The target is leucine-rich repeat-containing protein 71 from Habropoda laboriosa, and the sequence used may be just one domain of it.

Target: MQMYNTVTILKLSDCKINAYGVMQIAEMTKNIGCLEELNLDMNPNAQENYHLLCTPAGSLQYLSLRLCNITDEGVEKIAKELRYQDPPNNPKLIILNLAHNHVTKDGAFHVARMLRTNRRSLRCLVLLGNRICDEGASLILQELRMYP

The site lies toward its C-terminal end, where an exposed strand around Cys124 to Val126 runs beside a helical face bearing Ile140, Leu141 and Leu144. The binder is a 68-residue minibinder whose first strand pairs with that target strand.

Starting design: MKLLAIFYIEDDDDDDDDYLFIFYDEDTGRVDVYLFSPSTGDLRLLATAPSFEEFEENADPIAKARVR

This is the structural model for those sequences.
Amino acid sequence: MQMYNTVTILKLSDCKINAYGVMQIAEMTKNIGCLEELNLDMNPNAQENYHLLCTPAGSLQYLSLRLCNITDEGVEKIAKELRYQDPPNNPKLIILNLAHNHVTKDGAFHVARMLRTNRRSLRCLVLLGNRICDEGASLILQELRMYP
Amino acid sequence: MKLLAIFYIEDDDDDDDDYLFIFYDEDTGRVDVYLFSPSTGDLRLLATAPSFEEFEENADPIAKARVR
């Protein structure tokens, strides 16, 4: 049985992963380089470090963080990693699932600023089941406009 | 309706890249797909699916993979 030669998908849903565990996973994605998809759904105590999975030094293209108790503070950290930087660092993440967290309109603003400048990698952002509301959706649309 | 997801649409032949904004009606299960054009500010309804399952079956390959 050769279970570890080419692992590209890792599912660790509801595994009691804490912030230290996320840091260890982030280091693994930088060193191994073959992991493309990571599911960390239902790990609610790690929001200090989820942003480490979004750095361009890692290999991840698909990250799922459903039901992770992510607040506006956690999403701000993630957004800072994904937005344009000078010099450009070219994040590799294509799909980010943040469904069923606690993102409000304040977090939606950070998302909008990131989307405005991350036009080269992130193609899908899932936000279902947060607390963004119509007001938060309007803030995103308003921020993405090219003119007032 | 609740914002479900945002997709970025790259257009190689056009200076304007667009977004899809996907909304979900938790009472009916209906999914509405809007095209948002940053250059004009227009938000246009493109499609409606009667359920999340039907939306997933008809979505672009990238959307099919991980929208949940």

All structures here are computed, and every verdict on binding is a prediction drawn from a modelled interface, not a measurement. Each design mutates the incumbent, the best sequence so far. Residues belong to the binder unless marked as the target's.

## Design 1: Asp14 and Asp17

The Asp14→Pro/Asp17→Glu variant is assessed first, and its predicted binding is weaker than the starting design's. Both positions are in a loop. Asp14 has no steady contact, while Asp17 forms a salt bridge with target Arg119. Glutamate keeps the charge but reaches farther, and proline stiffens the backbone. Either could disturb the bridge, but the variant has no reliable pose to inspect.

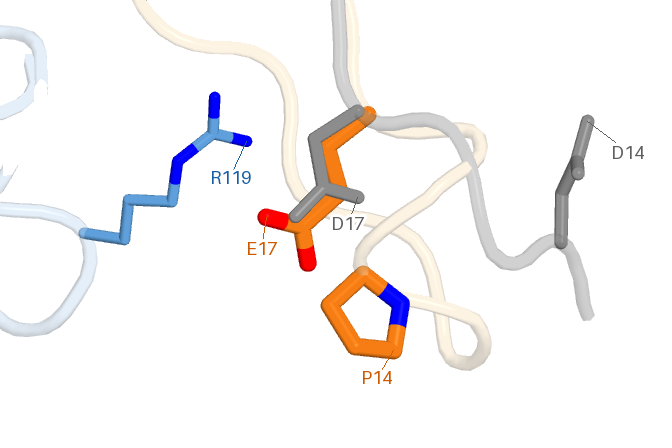
Asp17→Glu and Asp14→Pro with target Arg119, showing old side chains in gray, new ones in orange and target residues in blue. The close-ups each come from a single predicted structure, whose polar contacts are dashed; the text follows the consensus of the predictions, so the two can differ.

## Design 2: Leu3 and Thr40

With Leu3→Ala/Thr40→Tyr, the binder is predicted to grip the target far worse. Leu3, on the first strand, only grazes target Leu127, Leu128, Ala137 and Ile140. The backbone of loop residue Thr40 hydrogen-bonds to target Tyr147. Alanine removes hydrophobic surface and tyrosine adds bulk, but no dependable complex emerges to show which matters.

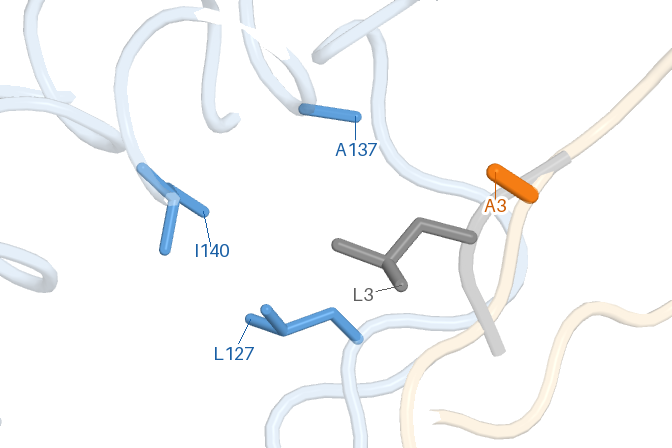
Leu3→Ala laid onto the earlier design's pose, with target Leu127, Ala137 and Ile140.

## Design 3: Pro38 and Arg68

The sequence containing Pro38→Ala/Arg68→Ser binds with about unchanged tightness in the model, and the starting design stays. In its loop, Ala38 keeps proline's backbone hydrogen bond with target Met146 but no longer packs against it. At the C-terminus, position 68 loses its backbone bond to target Arg66, and Ile62 also leaves target Ile95. These peripheral contacts appear dispensable.

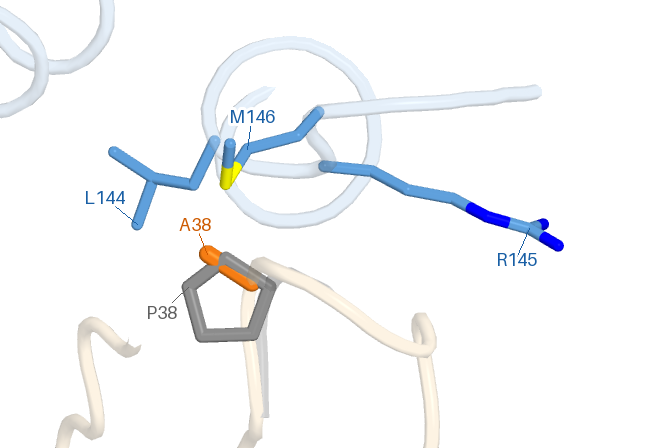
Pro38→Ala with target Leu144, Arg145 and Met146.

## Design 4: Ile6 and Pro38

For Ile6→Gln/Pro38→Val, predicted binding is much weaker than the incumbent's, and the pose is uncertain. Ile6 pairs its backbone with target Leu125 and packs its side chain against target Leu115 and Ile140. Glutamine would put a polar amide among those hydrocarbons. Since position 38 tolerates alanine, Gln6 is the likelier cause, though branched valine may also disturb the loop.

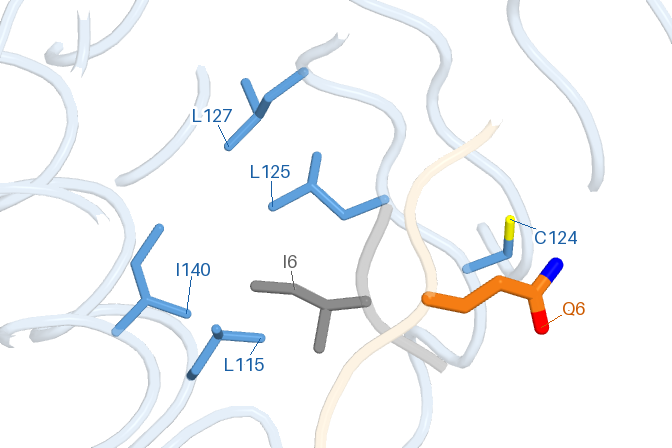
Ile6→Gln with target Leu115, Cys124, Leu125, Leu127 and Ile140.

## Design 5: Leu4 and Phe7

With Leu4→Glu/Phe7→Leu, the modelled grip is worse, and the binder has no trustworthy placement. Both residues lie on the first strand. Leu4 makes backbone hydrogen bonds with target Leu127 and Leu128 and rests against the latter, while Phe7 covers target Cys124. A carboxylate is a poor substitute in a leucine contact, although the smaller side chain at 7 could contribute.

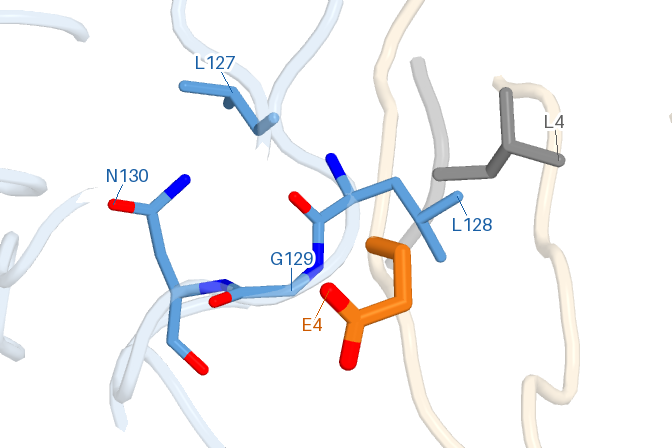
Leu4→Glu laid onto the earlier design's pose, with target Leu127, Leu128, Gly129 and Asn130.

## Design 6: Ala5 and Asp17

The sequence containing Ala5→Leu/Asp17→Asn is expected to bind more loosely. Ala5 sets its methyl group against target Val126, where leucine may be too large. Asparagine resembles Asp17 in shape but lacks the charge for the salt bridge to target Arg119. With no convincing pose, both explanations remain open.

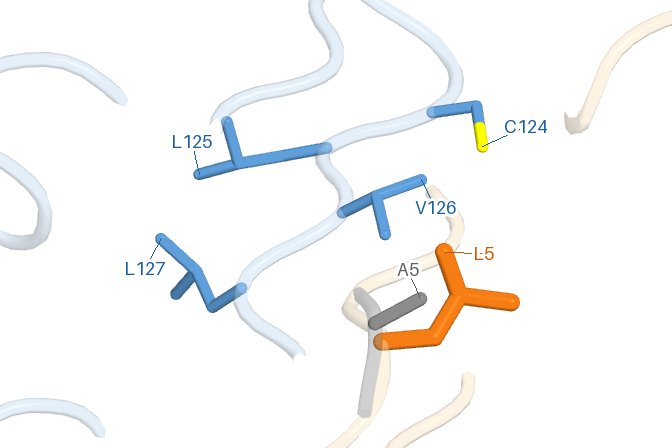
Ala5→Leu with target Cys124, Leu125, Val126 and Leu127.

## Design 7: Tyr19 and Arg68

Next is Tyr19→His/Arg68→Asp, whose computed binding falls far below the incumbent's. Tyr19, on the second strand, hydrogen-bonds to the backbone of target Leu115 and lies against target Leu144. Histidine is shorter and may be unable to do both. Asp68 also brings the opposite charge to a position near target Arg66. The model finds no settled arrangement, so the effects cannot be separated.

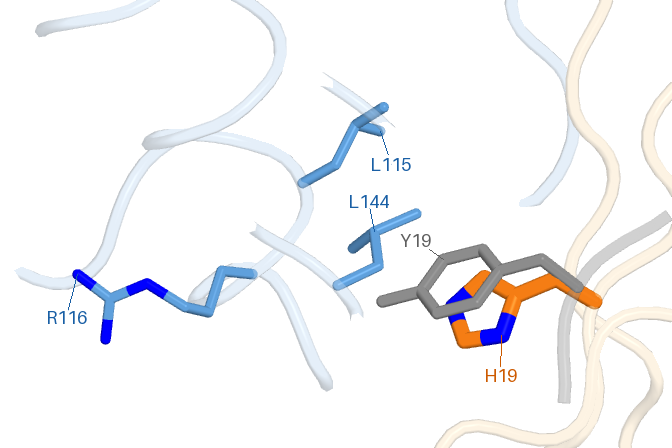
Tyr19→His with target Leu115, Arg116 and Leu144.

## Design 8: Phe36 and Phe52

With Phe36→Tyr/Phe52→Leu, the binder is predicted to grip better, and it becomes the incumbent. On the third strand, Tyr36 keeps phenylalanine's packing against target Leu141 and Leu144 and adds a hydrogen bond to that Leu141's backbone. In the helix, Leu52 reaches target Leu128, where Phe52 had no steady contact. Either gain could matter.

Nearby, Pro38 trades its backbone bond with target Met146 for one to target Arg145, and packs against target Leu144 and Arg145. Ile62 loses its packing on target Ile95.

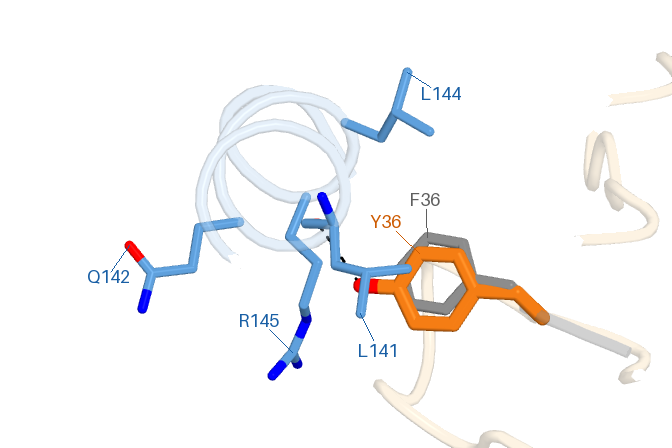
Phe36→Tyr with target Leu141, Gln142, Leu144 and Arg145.

## Design 9: Pro61 and Ile62

The sequence containing Pro61→Arg/Ile62→Tyr binds more loosely in the prediction. In the incumbent, these loop residues lie by the target strand: Pro61 packs on target Cys124, and Ile62 brushes it and target Val126. Neither replacement holds a steady contact, and the binder shifts. Ala63 and Asp17 gain contacts, but Ala5 and Val67 leave target Val126, and Tyr24 leaves target Leu128. Uncovering this hydrophobic patch plausibly outweighs the gains.

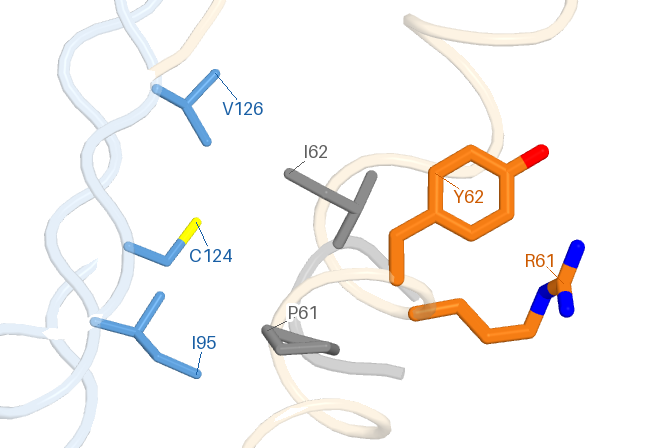
Ile62→Tyr and Pro61→Arg with target Ile95, Cys124 and Val126.

## Design 10: Asp14 and Arg68

For Asp14→Pro/Arg68→Ser, modelled binding is stronger than the incumbent's, and both mutations are carried forward. Pro14 lightly touches target Arg120, and Glu10 now packs there too, perhaps because proline shapes the loop. Ser68 keeps the backbone bonds to target Arg66 and His100 while removing a positive charge near that arginine. Pro38 regains its bond with target Met146 and Ser39 gains one to target Arg145, though Tyr36 and Pro38 give up some packing.

Both mutations have appeared before without a gain, with different partners and on a different background. Proline's acceptance here casts suspicion on Glu17 in design 1.

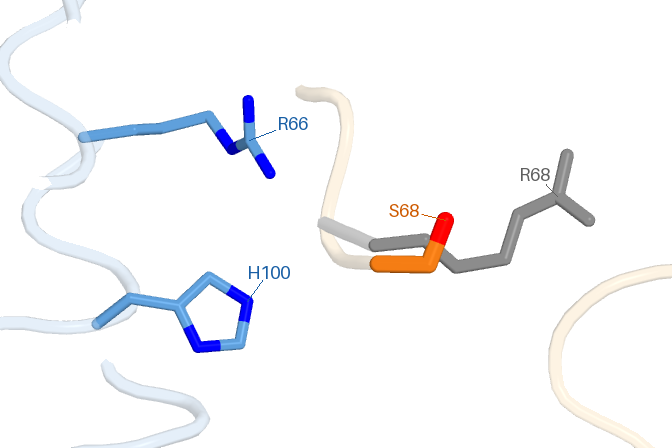
Arg68→Ser with target Arg66 and His100.

## Design 11: Ala5 and Arg66

With Ala5→Thr/Arg66→Val, the predicted grip is worse. Thr5 still meets target Val126, but Val67 no longer does, and Tyr24 and Leu52 both come off target Leu128. A larger residue at 5 may prop these surfaces apart. Val66 removes a like-charge encounter with the target's own Arg66, yet also loses backbone bonds to that residue and target Asn97. New contacts from Met1, Glu56 and Asp60 do not compensate.

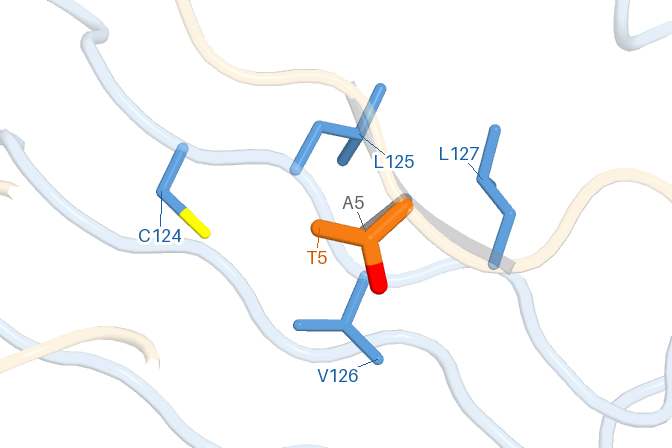
Ala5→Thr with target Cys124, Leu125, Val126 and Leu127.

## Design 12: Phe21 and Arg66

The sequence containing Phe21→Leu/Arg66→Glu is computed to bind far more loosely, with no credible pose. From the second strand, Phe21 spans target Ile140, Leu141 and Leu144, a surface that leucine may be too small to cover. Glutamate might seem a good partner for target Arg66, but any such benefit fails to show, and that mutation may itself be costly.

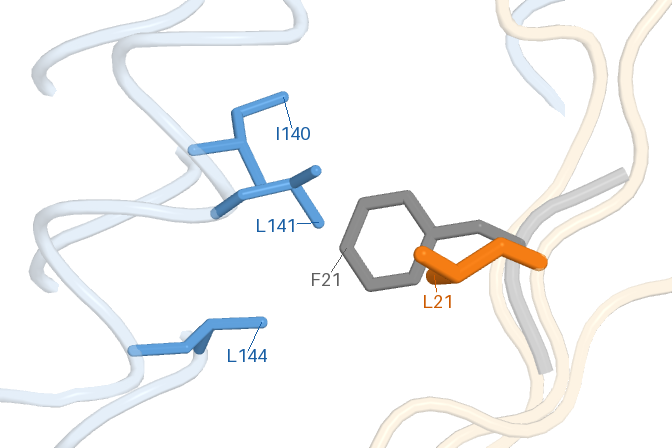
Phe21→Leu with target Ile140, Leu141 and Leu144.

## Design 13: Tyr19 and Tyr24

The Tyr19→Lys/Tyr24→Phe variant has much weaker predicted binding than the incumbent and cannot be placed reliably. On the second strand, Phe24 retains a ring that could still meet target Leu128. Lys19 is more drastic, putting a flexible, charged chain where tyrosine bonds to target Leu115 and packs on target Leu144. Together with the histidine result, this suggests that position 19 needs both ring and hydroxyl, though neither mutation is tested alone.

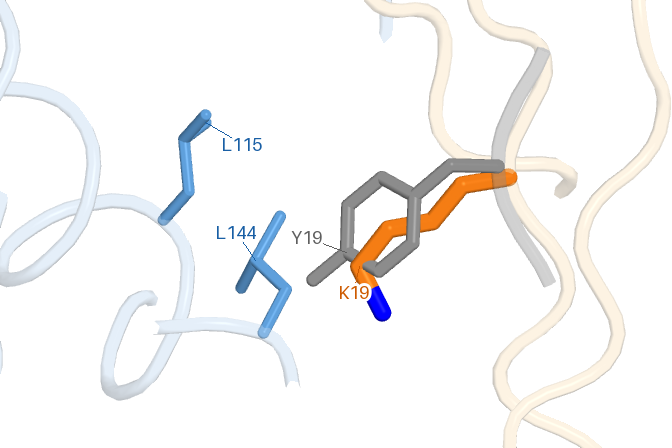
Tyr19→Lys with target Leu115 and Leu144.

## Design 14: Phe7 and Ile62

With Phe7→Met/Ile62→Tyr, the modelled grip is about the same, and the incumbent stays. Methionine takes over the packing on target Cys124, so a ring seems unnecessary there. Tyr62 packs against target Ile95, Arg123 and Cys124, where isoleucine only skimmed the first two, yet the pair brings no net gain. Tyrosine's acceptability here points toward Pro61→Arg as the trouble in design 9.

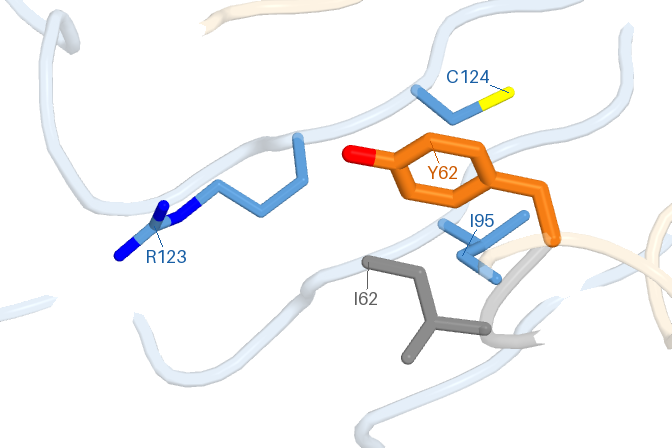
Ile62→Tyr with target Ile95, Arg123 and Cys124.

## Design 15: Ala5 and Lys64

The sequence containing Ala5→Gln/Lys64→Tyr is predicted to bind much more loosely. Gln5 still touches target Val126, but Val67 loses that contact and Leu52 leaves target Leu128, much as with threonine. Crowding at position 5 would fit all three larger replacements. However, Tyr64 also removes a loop salt bridge to target Glu37, so the blame may be shared.

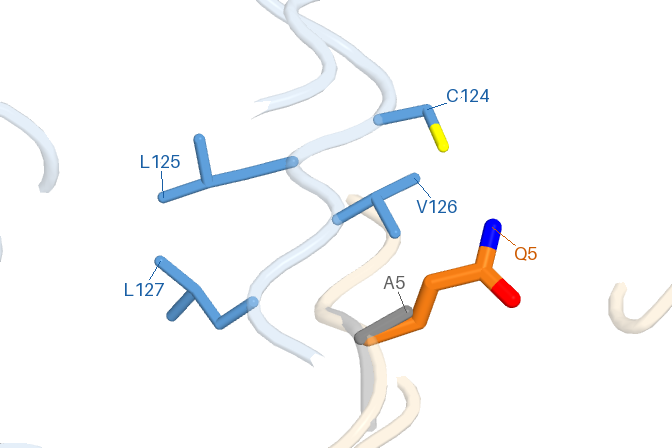
Ala5→Gln with target Cys124, Leu125, Val126 and Leu127.

## Design 16: Leu4 and Lys64

For Leu4→Phe/Lys64→Glu, computed binding is weaker than the incumbent's. Phe4 preserves the backbone pairing and packs on target Val126 as well as Leu128, but Val67 and Leu52 lose their holds on those residues, possibly displaced by the ring. Glu64 cannot bridge to target Glu37, although binder Arg66 takes up that role. Both Lys64 variants lose the same packing, so that position may be responsible instead.

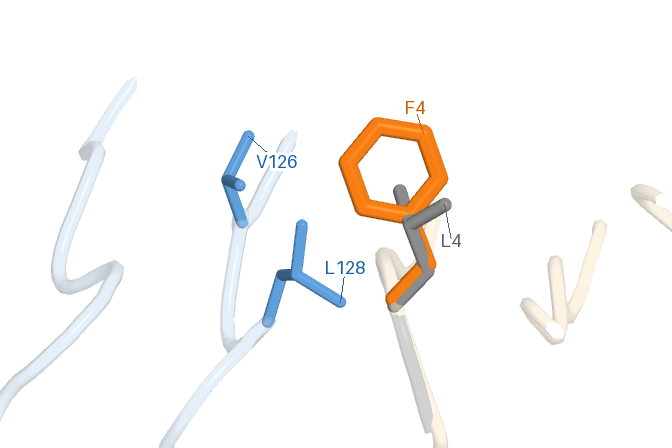
Leu4→Phe with target Val126 and Leu128.

## Design 17: Lys2 and Ser39

With Lys2→Glu/Ser39→Arg, the binder is expected to grip better, and both mutations are kept. Lys2 had no steady contact, whereas Glu2 packs on target Leu128 and hydrogen-bonds to the backbone of target Gly129, extending the first strand's hold. Arg39 keeps serine's backbone bond to target Arg145, and its long side chain lies against target Tyr147. Binder Arg66 also gains packing on target Arg66. Each mutation adds contact at an edge, and neither can be credited alone.

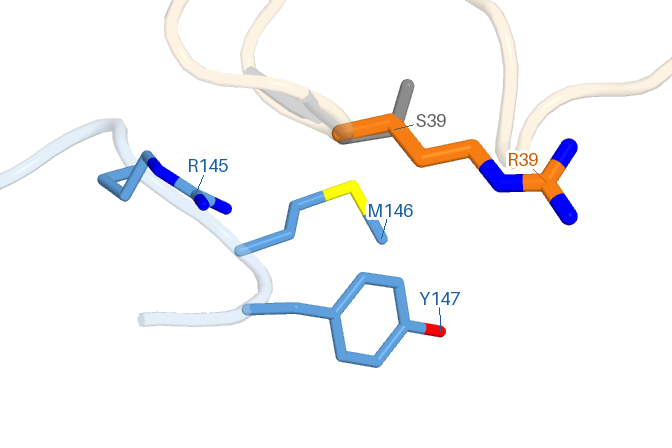
Ser39→Arg with target Arg145, Met146 and Tyr147.

## What the target wants

The best design overall is design 17, which carries Lys2→Glu/Asp14→Pro/Phe36→Tyr/Ser39→Arg/Phe52→Leu/Arg68→Ser. Its modelled interface is confident, and its predicted binding is far stronger than the starting design's.

Final design: MELLAIFYIEDDDPDDDDYLFIFYDEDTGRVDVYLYSPRTGDLRLLATAPSLEEFEENADPIAKARVS

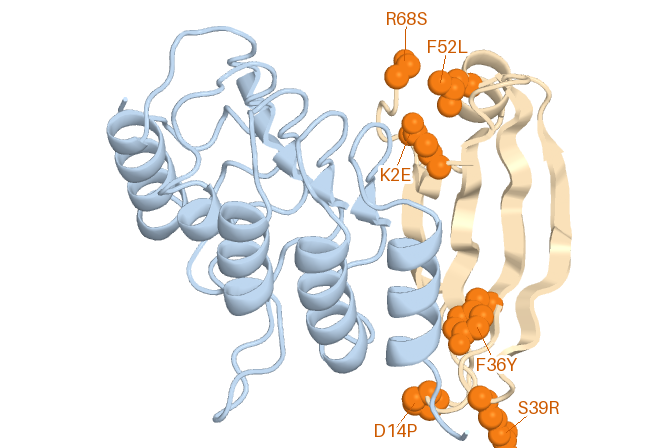
The final complex, with the target pale blue, the binder pale orange and side chains that differ from the start as orange spheres.

The predictions favor a strand that pairs with the target's through the backbones of positions 4, 6 and 8. Its side chains are best left as leucine at 4, small alanine at 5 and hydrophobic isoleucine at 6, while position 7 accepts phenylalanine or methionine. Tyr24, Leu52 and Val67 help cover target Val126 and Leu128. The target's helical face favors aromatics: Phe21 for broad packing, and Tyr19 and Tyr36, whose hydroxyls can reach its backbone.

At the rim, the predictions favor keeping Asp17 by target Arg119 and Arg120, along with Pro61 and Lys64. The gains come with Glu2, Pro14, Tyr36, Arg39, Leu52 and Ser68, always in pairs, so individual roles remain inferences. The changes to avoid are polar or charged residues at 4 and 6, added bulk at 5, loss of the aromatics at 19 and 21, and new contacts that come at the expense of packing on target Val126 and Leu128.